# Antibody interface with a UPF0033 domain-containing protein

The target was a UPF0033 domain-containing protein from Poribacteria bacterium.

Target sequence: MRIKQEEEEESRRKTRRSRPARKPKVVKETKPVEEIVDSLDLKGVACPFNYVQAKVRLETMDIGQLLEVTIDDGEPIENVPKSLTNDGHEIVDTKKVGKHYRLTVRKGE

Starting Fv, numbered sequentially along each chain: VH: EVQLVESGGGLVKPGGSLKLSCAASGFTISDYFMSWVRQTPEKRLEWVAMISQSGGSTYYPDSVKGRFTISRDNAKNTLYLQMSSLRSEDTAMYYCARFEILGTFDYWGQGTLVTVSA VL: DIQMTQSPASQSASLGESVTITCLASQTIRTALAWYQQKPGKSPQLLIYAANKLVDGVPSRFSGSGSGTKFSFKISSLQAEDFVSYYCQQVFQPPLTFGGGTKLEIK

The predicted pose of the binder on its target:
């Protein structure tokens, strides 16, 4: 059942994020040398399919690796970053490129 | 136990209208995109509508756009498909399906038969 | 629109054999492909998502592979209950198109 799985995952994330900022993070130290391992061109792709494609790709990545994702203005830029953050990933950069947005997403747990 | 139960199918003449319902139980429909998929007498599967969790976004293939309207009543845990200007090629078993965010339809109802015939 | 070409349309095989079903997409769908099983008189049932991930409870004799435009679905060591119909579906972008189906028949 989907709700049960999501509650279980959310519970684990809440436990991990109940920390003072003083504790070091495990993913700390891969970021300076991390390279973008893939780029997804999701221009023209409607929600939720843009999010699904990003999520499926992220599931095959190692924690700390980066994924580049290009999405449209409007509903995509409003919803895709939120959805990926809710899954435990980090949006480390957002750039406007022409009429679109390029996200850099770090694979989380 | 997740269940989807379609109803409202029947015999209708070309040009007619019909409204299908899908009662969901065992989960909260408002958490999911929901869809209608039909299976023709030739056993081909065709996606015909999808609706976002709130109902704010709807999607249709060109074959039914303008004739079919998907809607939901989240308080009643129910999905609907309003069909109008029906044609013989709309004859099919109509399934209600839950769209799981990983891109697939993980639960389907048993279907309700729509027959469009003079 | 993305066309999904599924082959073969029908296949005969014996118990214990292995079979492979193929879906070709008219353009890349990366790994956004699902496989469904449909028993007579029943609705489709999801077996595989994301091209190669088995749904919980699906026997390990089922497997999927591929990315881009060519995808394969394999059943190893066929059991009597496997002689039913199978469909692929791309979930990359609307319209969410299905393959034409494969009916698996016992020899």
């Amino acid at each position: 059942m989907r709700i049960k799985q999501e509650e279980e995952e959310e519970s684990r994330r809440k436990t991990r994020r109940s920390r003072p900022a003083r504790k070091p993070k495990v993913v700390k130290e891969t970021k300076p040398v991390e390279e973008i391992v893939d780029s997804l061109d999701l221009k023209g792709v409607a929600c939720p399919f843009n999010y699904v494609q990003a999520k499926v790709r992220l599931e095959t990545m190692d924690i700390g690796q980066l994924l580049e994702v290009t999405i449209d203005d409007g509903e995509p830029i409003e919803n895709v970053p939120k959805s990926l953050t809710n899954d435990g990933h980090e949006i480390v950069d957002t750039k406007k490129v022409g009429k679109h947005y390029r996200l850099t997403v770090r694979k989380g747990e | 136990e997740v269940q989807l139960v379609e109803s409202g199918g029947g015999l209708v003449k070309p040009g007619g209208s019909l409204k299908l319902s899908c009662a969901a139980s065992g989960f909260t429909i408002s958490d999911y995109f929901m869809s209608w998929v039909r299976q023709t007498p030739e056993k081909r599967l065709e996606w015909v509508a999808m609706i976002s969790q709130s109902g704010g976004s709807t999607y249709y293939p060109d074959s039914v756009k303008g004739r079919f309207t998907i809607s939901r009543d989240n308080a009643k845990n129910t999905l609907y498909l309003q069909m109008s200007s029906l044609r013989s090629e709309d004859t099919a078993m109509y399934y209600c399906a839950r769209f799981e965010i990983l891109g697939t339809f993980d639960y389907w109802g048993q279907g309700t038969l729509v027959t469009v015939s003079a | 629109d993305i066309q999904m070409t599924q082959s073969p349309a029908s296949q005969s095989a014996s118990l214990g054999e292995s079979v492979t079903i193929t879906c070709l997409a008219s353009q890349t769908i990366r790994t956004a492909l699902a496989w469904y099983q449909q028993k007579p008189g029943k609705s489709p049932q999801l077996l595989i998502y994301a091209a190669n991930k088995l749904v919980d409870g699906v026997p390990s004799r089922f497997s999927g592979s591929g990315s881009g435009t060519k995808f394969s679905f394999k059943i190893s060591s066929l059991q009597a209950e496997d002689f039913v119909s199978y469909y692929c579906q791309q979930v990359f972008q609307p319209p969410l198109t299905f393959g034409g189906g494969t009916k698996l028949e016992i020899k």

All structures and outcomes here were computed, not measured, and reflect assessments of the predicted interface.

## VL CDR3 and VH CDR1

In step 1, the VL P94T mutation compromised predicted affinity relative to the starting design, the first reference. Proline had rested against target F49, and the variant could not be placed reliably. A small polar side chain was probably a poor partner for that aromatic ring.

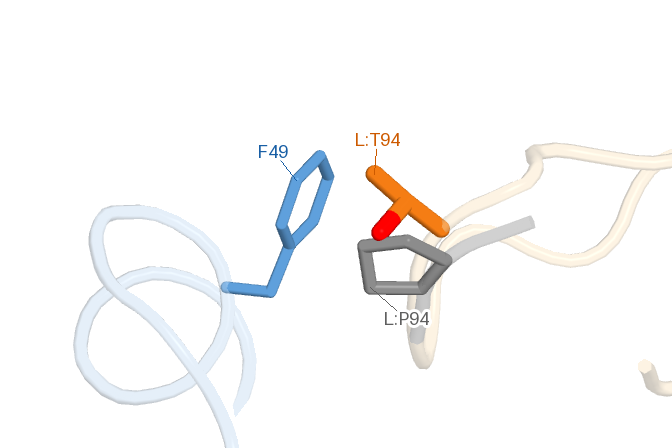
VL P94T beside target F49, with the old side chain in gray, the new one in orange and target residues in blue. In every panel, a dashed line is a polar contact in that particular model; the discussion ignores those that don't recur across predictions.

With VH D31N+Y32F in step 2, the modelled binder held the target about as firmly. Both original residues only grazed target R2, and neither replacement kept a consistent contact. The lost charge and hydroxyl apparently contributed little.

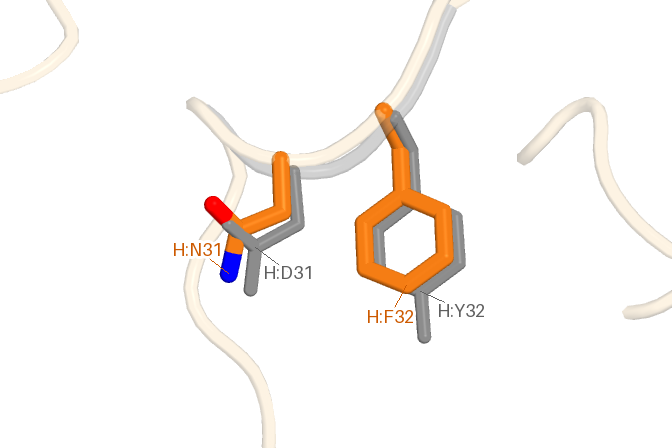
VH D31N+Y32F, with the old binder overlaid on the new pose and no target residue close enough to draw.

In step 3, the VH Y32S+VL F92L variant bound about as strongly as the reference in the prediction. VH S32 made no lasting contact. VL L92 still lay against target Q53, though without the backbone hydrogen bond of VL F92, suggesting that this bond was dispensable here. The starting design remained the reference.

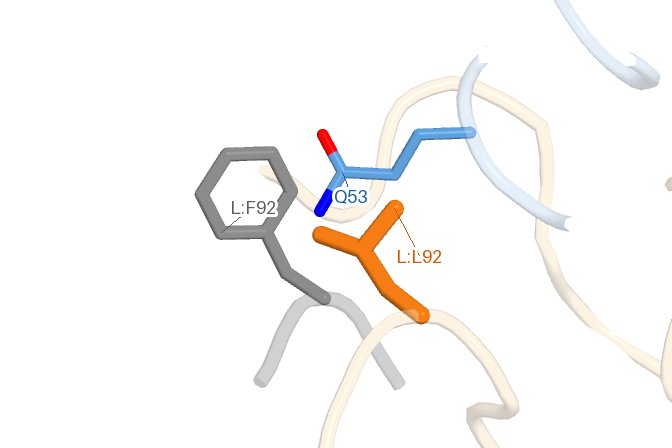
VL F92L beside target Q53.

## Around target P48 and F49

The VH F99P mutation in step 4 compromised predicted affinity. Phenylalanine had covered target P48 and F49, while proline left the binding mode uncertain. Besides removing the aromatic ring, proline restricts the backbone and lacks an amide hydrogen, so it may have distorted VH CDR3.

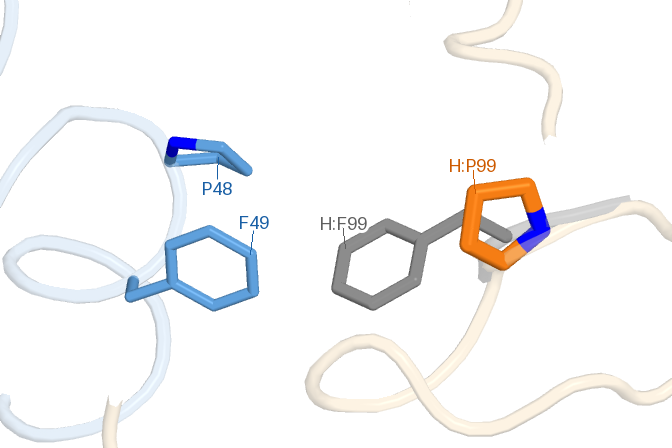
VH F99P overlaid on the earlier pose, with target P48 and F49.

With VH F99V+VL A50T in step 5, the binder was expected to hold the target about as firmly, and the reference stood. Valine lost the contacts with target P48 and F49, and VL position 50 stayed disengaged. In a shifted pose, VL R30 packed against target R57 and VL K53 formed a salt bridge with target E59. These gains may have offset the loss, and proline's earlier cost probably went beyond the missing ring.

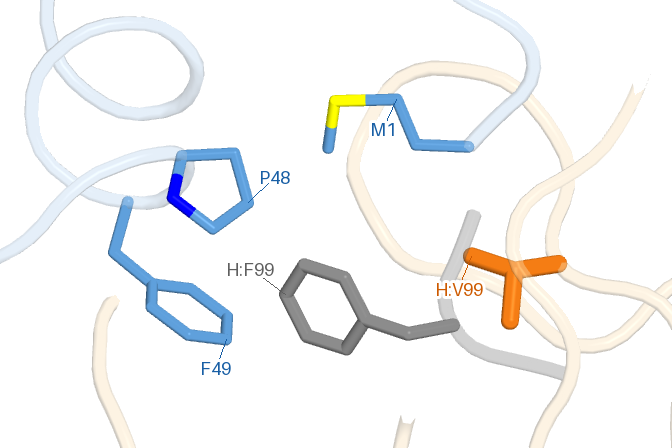
VH F99V with target M1, P48 and F49.

In the VL P94Y variant of step 6, predicted binding was stronger, and this became the reference. Tyrosine kept the contact with target F49, reached target A46 and hydrogen-bonded to the backbone of target C47, a bond that VH Y59 gave up. Unlike threonine, it offered a broad ring with a hydroxyl at its tip, which plausibly suited a nonpolar loop with exposed backbone.

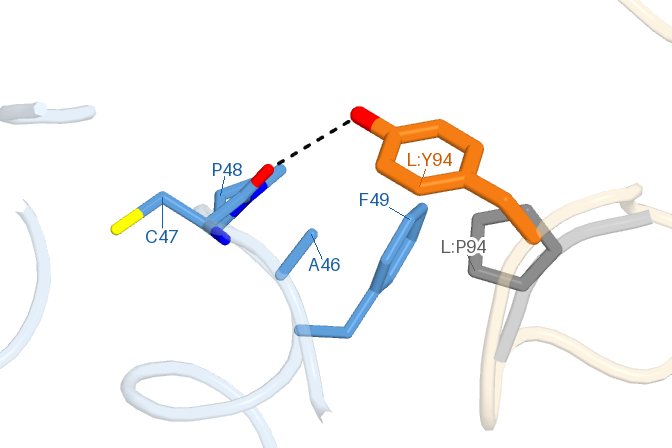
VL P94Y with target A46, C47, P48 and F49.

The VH Y32F+F99P mutations in step 7 severely compromised predicted affinity. In the new reference, VH Y32 lay against target I3 and K4, and VH F99 against target I3, P48, F49 and V52. The variant had no dependable pose. Proline was the likelier cause, having been costly alone, although VH Y32 now had more to lose.

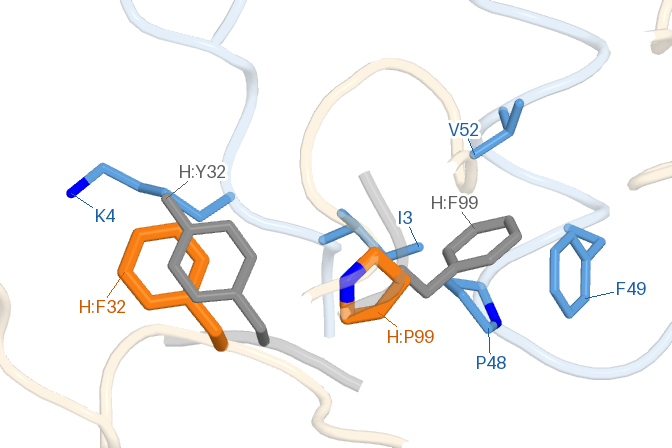
VH Y32F+F99P with target I3, K4, P48, F49 and V52.

With VH I101P+VL Y94T in step 8, the modelled binder held the target far less firmly. VH I101 had contacted target I3, Y51 and K55, and VL Y94 the target's A46–F49 loop. No credible placement emerged. Threonine had already been unfavorable at VL 94, and a proline in VH CDR3 may have compounded the loss.

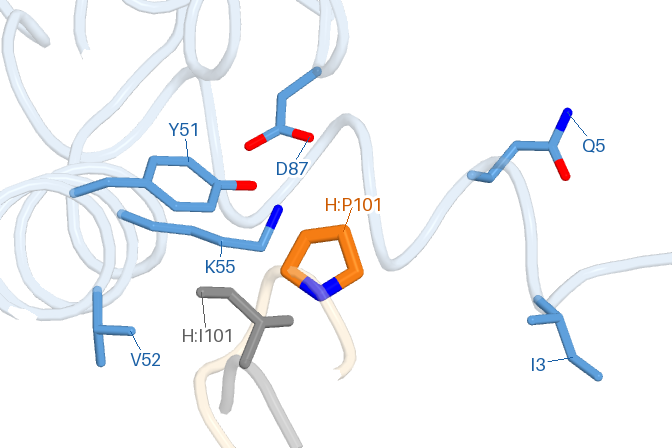
VH I101P with target I3, Q5, Y51, V52, K55 and D87.

## The target helix and adjoining loop

In the VL R30Y+Q93N variant of step 9, predicted binding was far stronger, making it the reference. VL R30 had formed a salt bridge with target D38 but sat near the like charge of target R57. In the shifted pose, tyrosine lay along target V56, R57 and T60, probably trading repulsion for packing against the helix.

VL Q93 had only brushed target F49, and VL N93 lightly touched target V45, F49 and Q53. VL F92 also reached target V56, and VH I101 reached target P48. The contacts pointed toward the tyrosine, but neither mutation was tested alone.

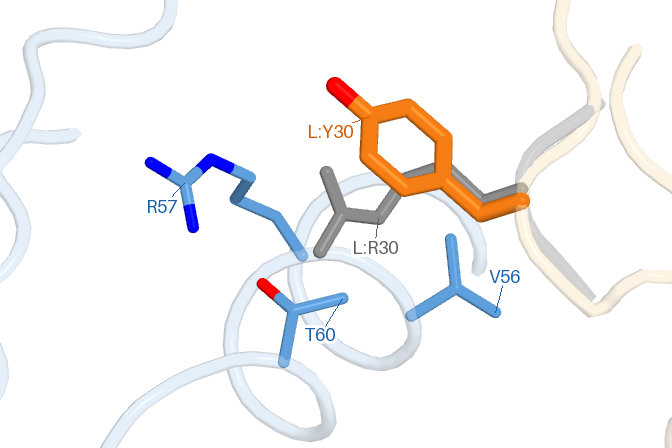
VL R30Y with target V56, R57 and T60, the old binder overlaid on the new pose.

The VH Y59A+I101G mutations in step 10 boosted predicted affinity and were carried into a new reference. VH A59 gave up the tyrosine's contact with target A46. VH I101 had packed on target P48 and Y51, whereas glycine just skimmed target M1 and V52. The pose moved, VL Y94 lost its hydrogen bond to target C47, and VH L102 gained target V56. Removing bulk may have let the Fv settle against the helix, though the two contributions could not be separated.

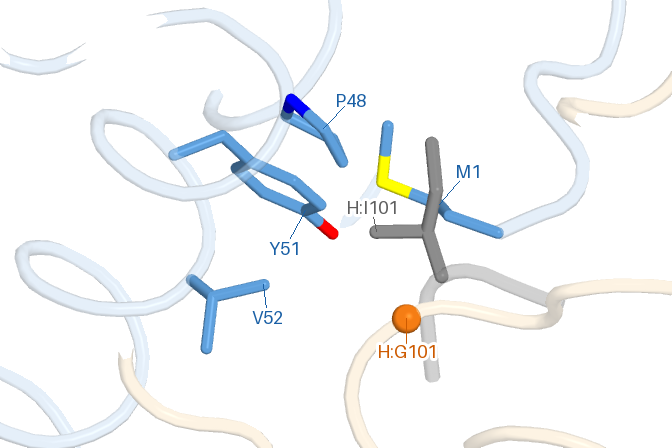
VH I101G with target M1, P48, Y51 and V52.

With VH S52T+F99Y in step 11, the binder was predicted to hold the target less firmly. VH T52 grazed target E75, where serine had no stable contact, and VH Y99 still covered target P48 and F49. VH E100 gained target I3 and VL Y94 regained its hydrogen bond, but VH L102 left target V56. The added hydroxyl may have fitted poorly in a nonpolar site.

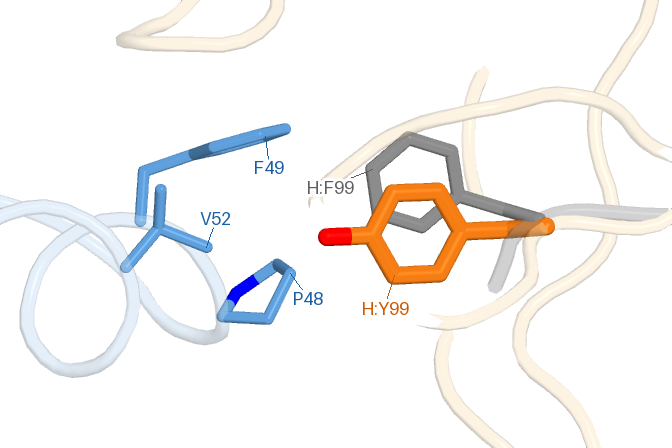
VH F99Y with target P48, F49 and V52, the old binder overlaid on the new pose.

In the VL A32V variant of step 12, modelled binding was weaker than in the reference. Alanine had scarcely reached target V56, while valine pressed against target V52, Q53 and V56. VL I29 gained a backbone hydrogen bond to target Q53, and VL Y30 gained packing on target L40 and a hydrogen bond to the backbone of target D41.

However, VH F33 lost target C47, VH S57 lost its hydrogen bond to target E75, and VH L102 lost target V56. The branched side chain seemed to act as a wedge, adding VL contacts at the expense of VH.

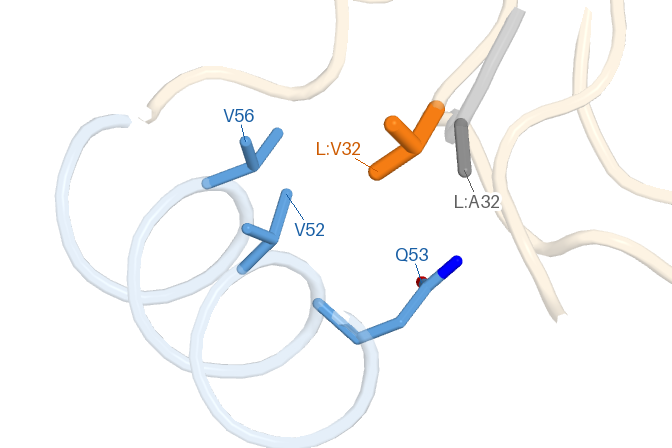
VL A32V with target V52, Q53 and V56, the old binder overlaid on the new pose.

## VH CDR3 and neighboring VH loops

The VH F33Y+L102F mutations in step 13 compromised predicted affinity. VH Y33 kept target P48 but exchanged target C47 for M1 and I3. VH F102 kept target K55 but exchanged target V56 for E59. As the pose shifted, VH Y32 met target Q5 and the VH S57 hydrogen bond disappeared. The ring at VH 102 may have been too bulky for the leucine's site.

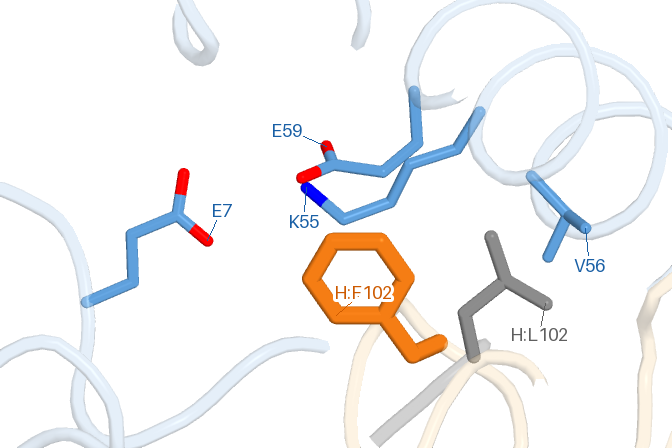
VH L102F with target E7, K55, V56 and E59, the old binder overlaid on the new pose.

With VH F33L+L102I in step 14, the modelled binder held the target less firmly. VH L33 retained target P48 but lost target C47. VH I102 only brushed target V52, K55 and V56, where leucine had packed against the latter two. Isoleucine branches nearer the backbone, so shape probably mattered as well as hydrophobicity.

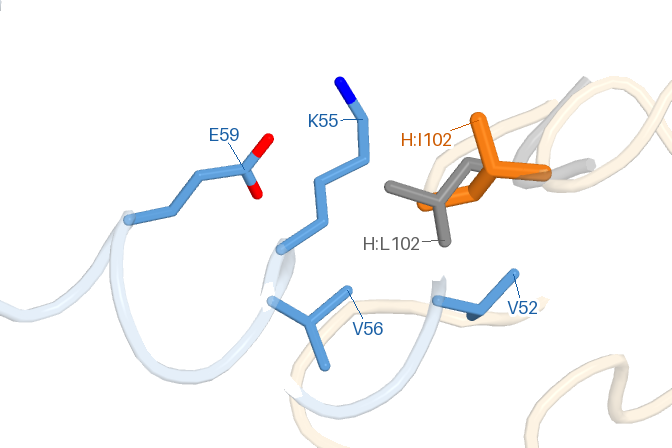
VH L102I with target V52, K55, V56 and E59.

In the VH A59Y+F99Y variant of step 15, predicted binding was far weaker. The restored VH Y59 contacted target A46, and VH Y99 kept target P48 and F49. As in step 11, VL Y94 recovered its hydrogen bond while VH L102 lost target V56, hinting that the helix contact mattered more. The contacts did not explain the size of the drop.

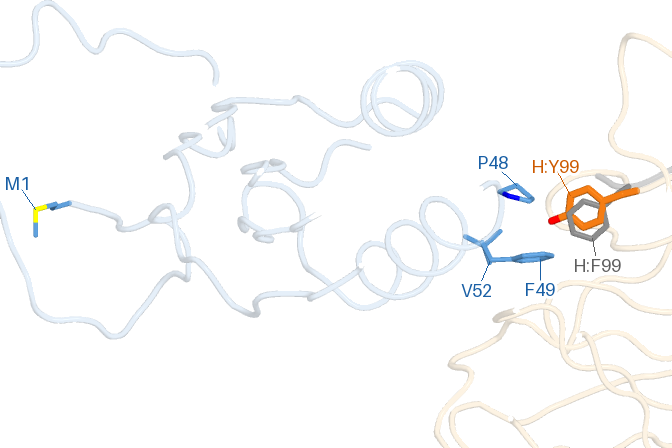
VH F99Y with target M1, P48, F49 and V52.

The VH S52T+L102F mutations in step 16 severely compromised predicted affinity. VH T52 again skimmed target E75, and VH F102 kept target K55 without V56 in a shifted pose. The VL Y94 hydrogen bond returned but evidently did not compensate. Why the loss was so large was unclear.

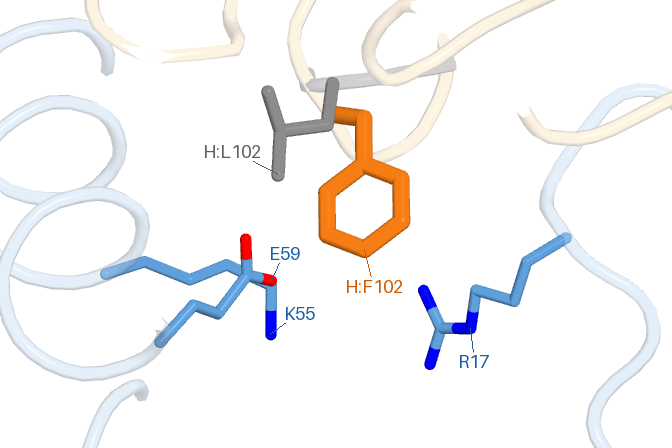
VH L102F with target R17, K55 and E59, the old binder overlaid on the new pose.

With VH A59Y+L102F in step 17, the binder was expected to hold the target less firmly. VH Y59 lightly touched target C47 and E75, and VH F102 lay on target K55 and E59. The pose shifted, bringing VL Y30 to target L40 and D41 and VL F92 to target L42. VH F33 lost target C47, VH S57 lost target E75, and both VH 102 and VL Y30 lost target V56, which probably outweighed the gains.

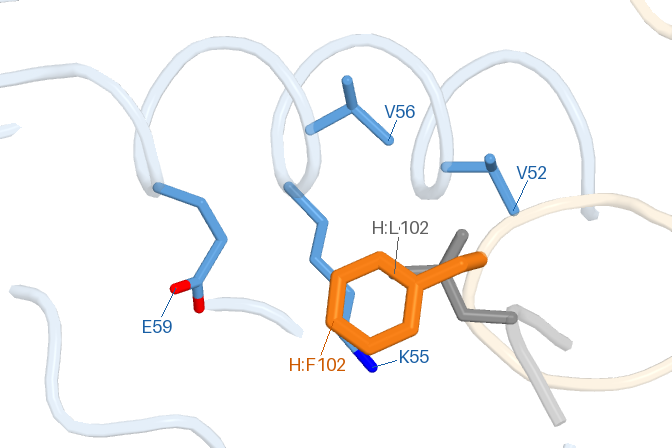
VH L102F with target V52, K55, V56 and E59.

## The interface as a whole

The best design came from step 10 and carried VH Y59A+I101G and VL R30Y+Q93N+P94Y. Its interface was confidently modelled, and its predicted binding was far stronger than that of the start.

Final Fv: VH: EVQLVESGGGLVKPGGSLKLSCAASGFTISDYFMSWVRQTPEKRLEWVAMISQSGGSTAYPDSVKGRFTISRDNAKNTLYLQMSSLRSEDTAMYYCARFEGLGTFDYWGQGTLVTVSA VL: DIQMTQSPASQSASLGESVTITCLASQTIYTALAWYQQKPGKSPQLLIYAANKLVDGVPSRFSGSGSGTKFSFKISSLQAEDFVSYYCQQVFNYPLTFGGGTKLEIK

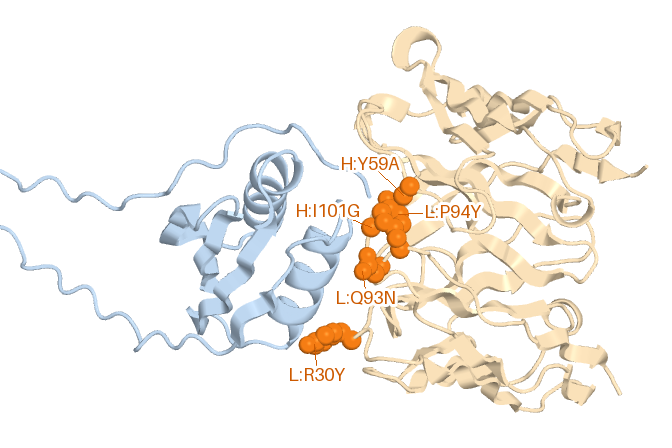
The final complex, with the target in pale blue, the binder in pale orange and the mutated side chains as orange spheres.

The predictions favored nonpolar coverage of the target's A46–F49 loop by VH F33, M50 and F99 and VL Y94 and L96, with tyrosine preferred over proline or threonine at VL 94. On the target helix, they favored VL Y30 beside R57, VL F92 against Q53 and V56, and VH L102 against K55 and V56. VH Y32, Q53 and E100 met the target's N-terminus, and VH S57 hydrogen-bonded to target E75.

Small side chains were preferred at VL 32 and, as a pair, at VH 59 and 101. The predictions argued against proline at VH 99 and probably against a positive charge beside target R57. Tyrosine at VH 99 and phenylalanine or isoleucine at VH 102 also looked unfavorable, though each was tested only in combination. From step 11 onward, every variant loosened or lost the contact between VH 102 and target V56, and each was predicted to bind more weakly, whatever it gained elsewhere.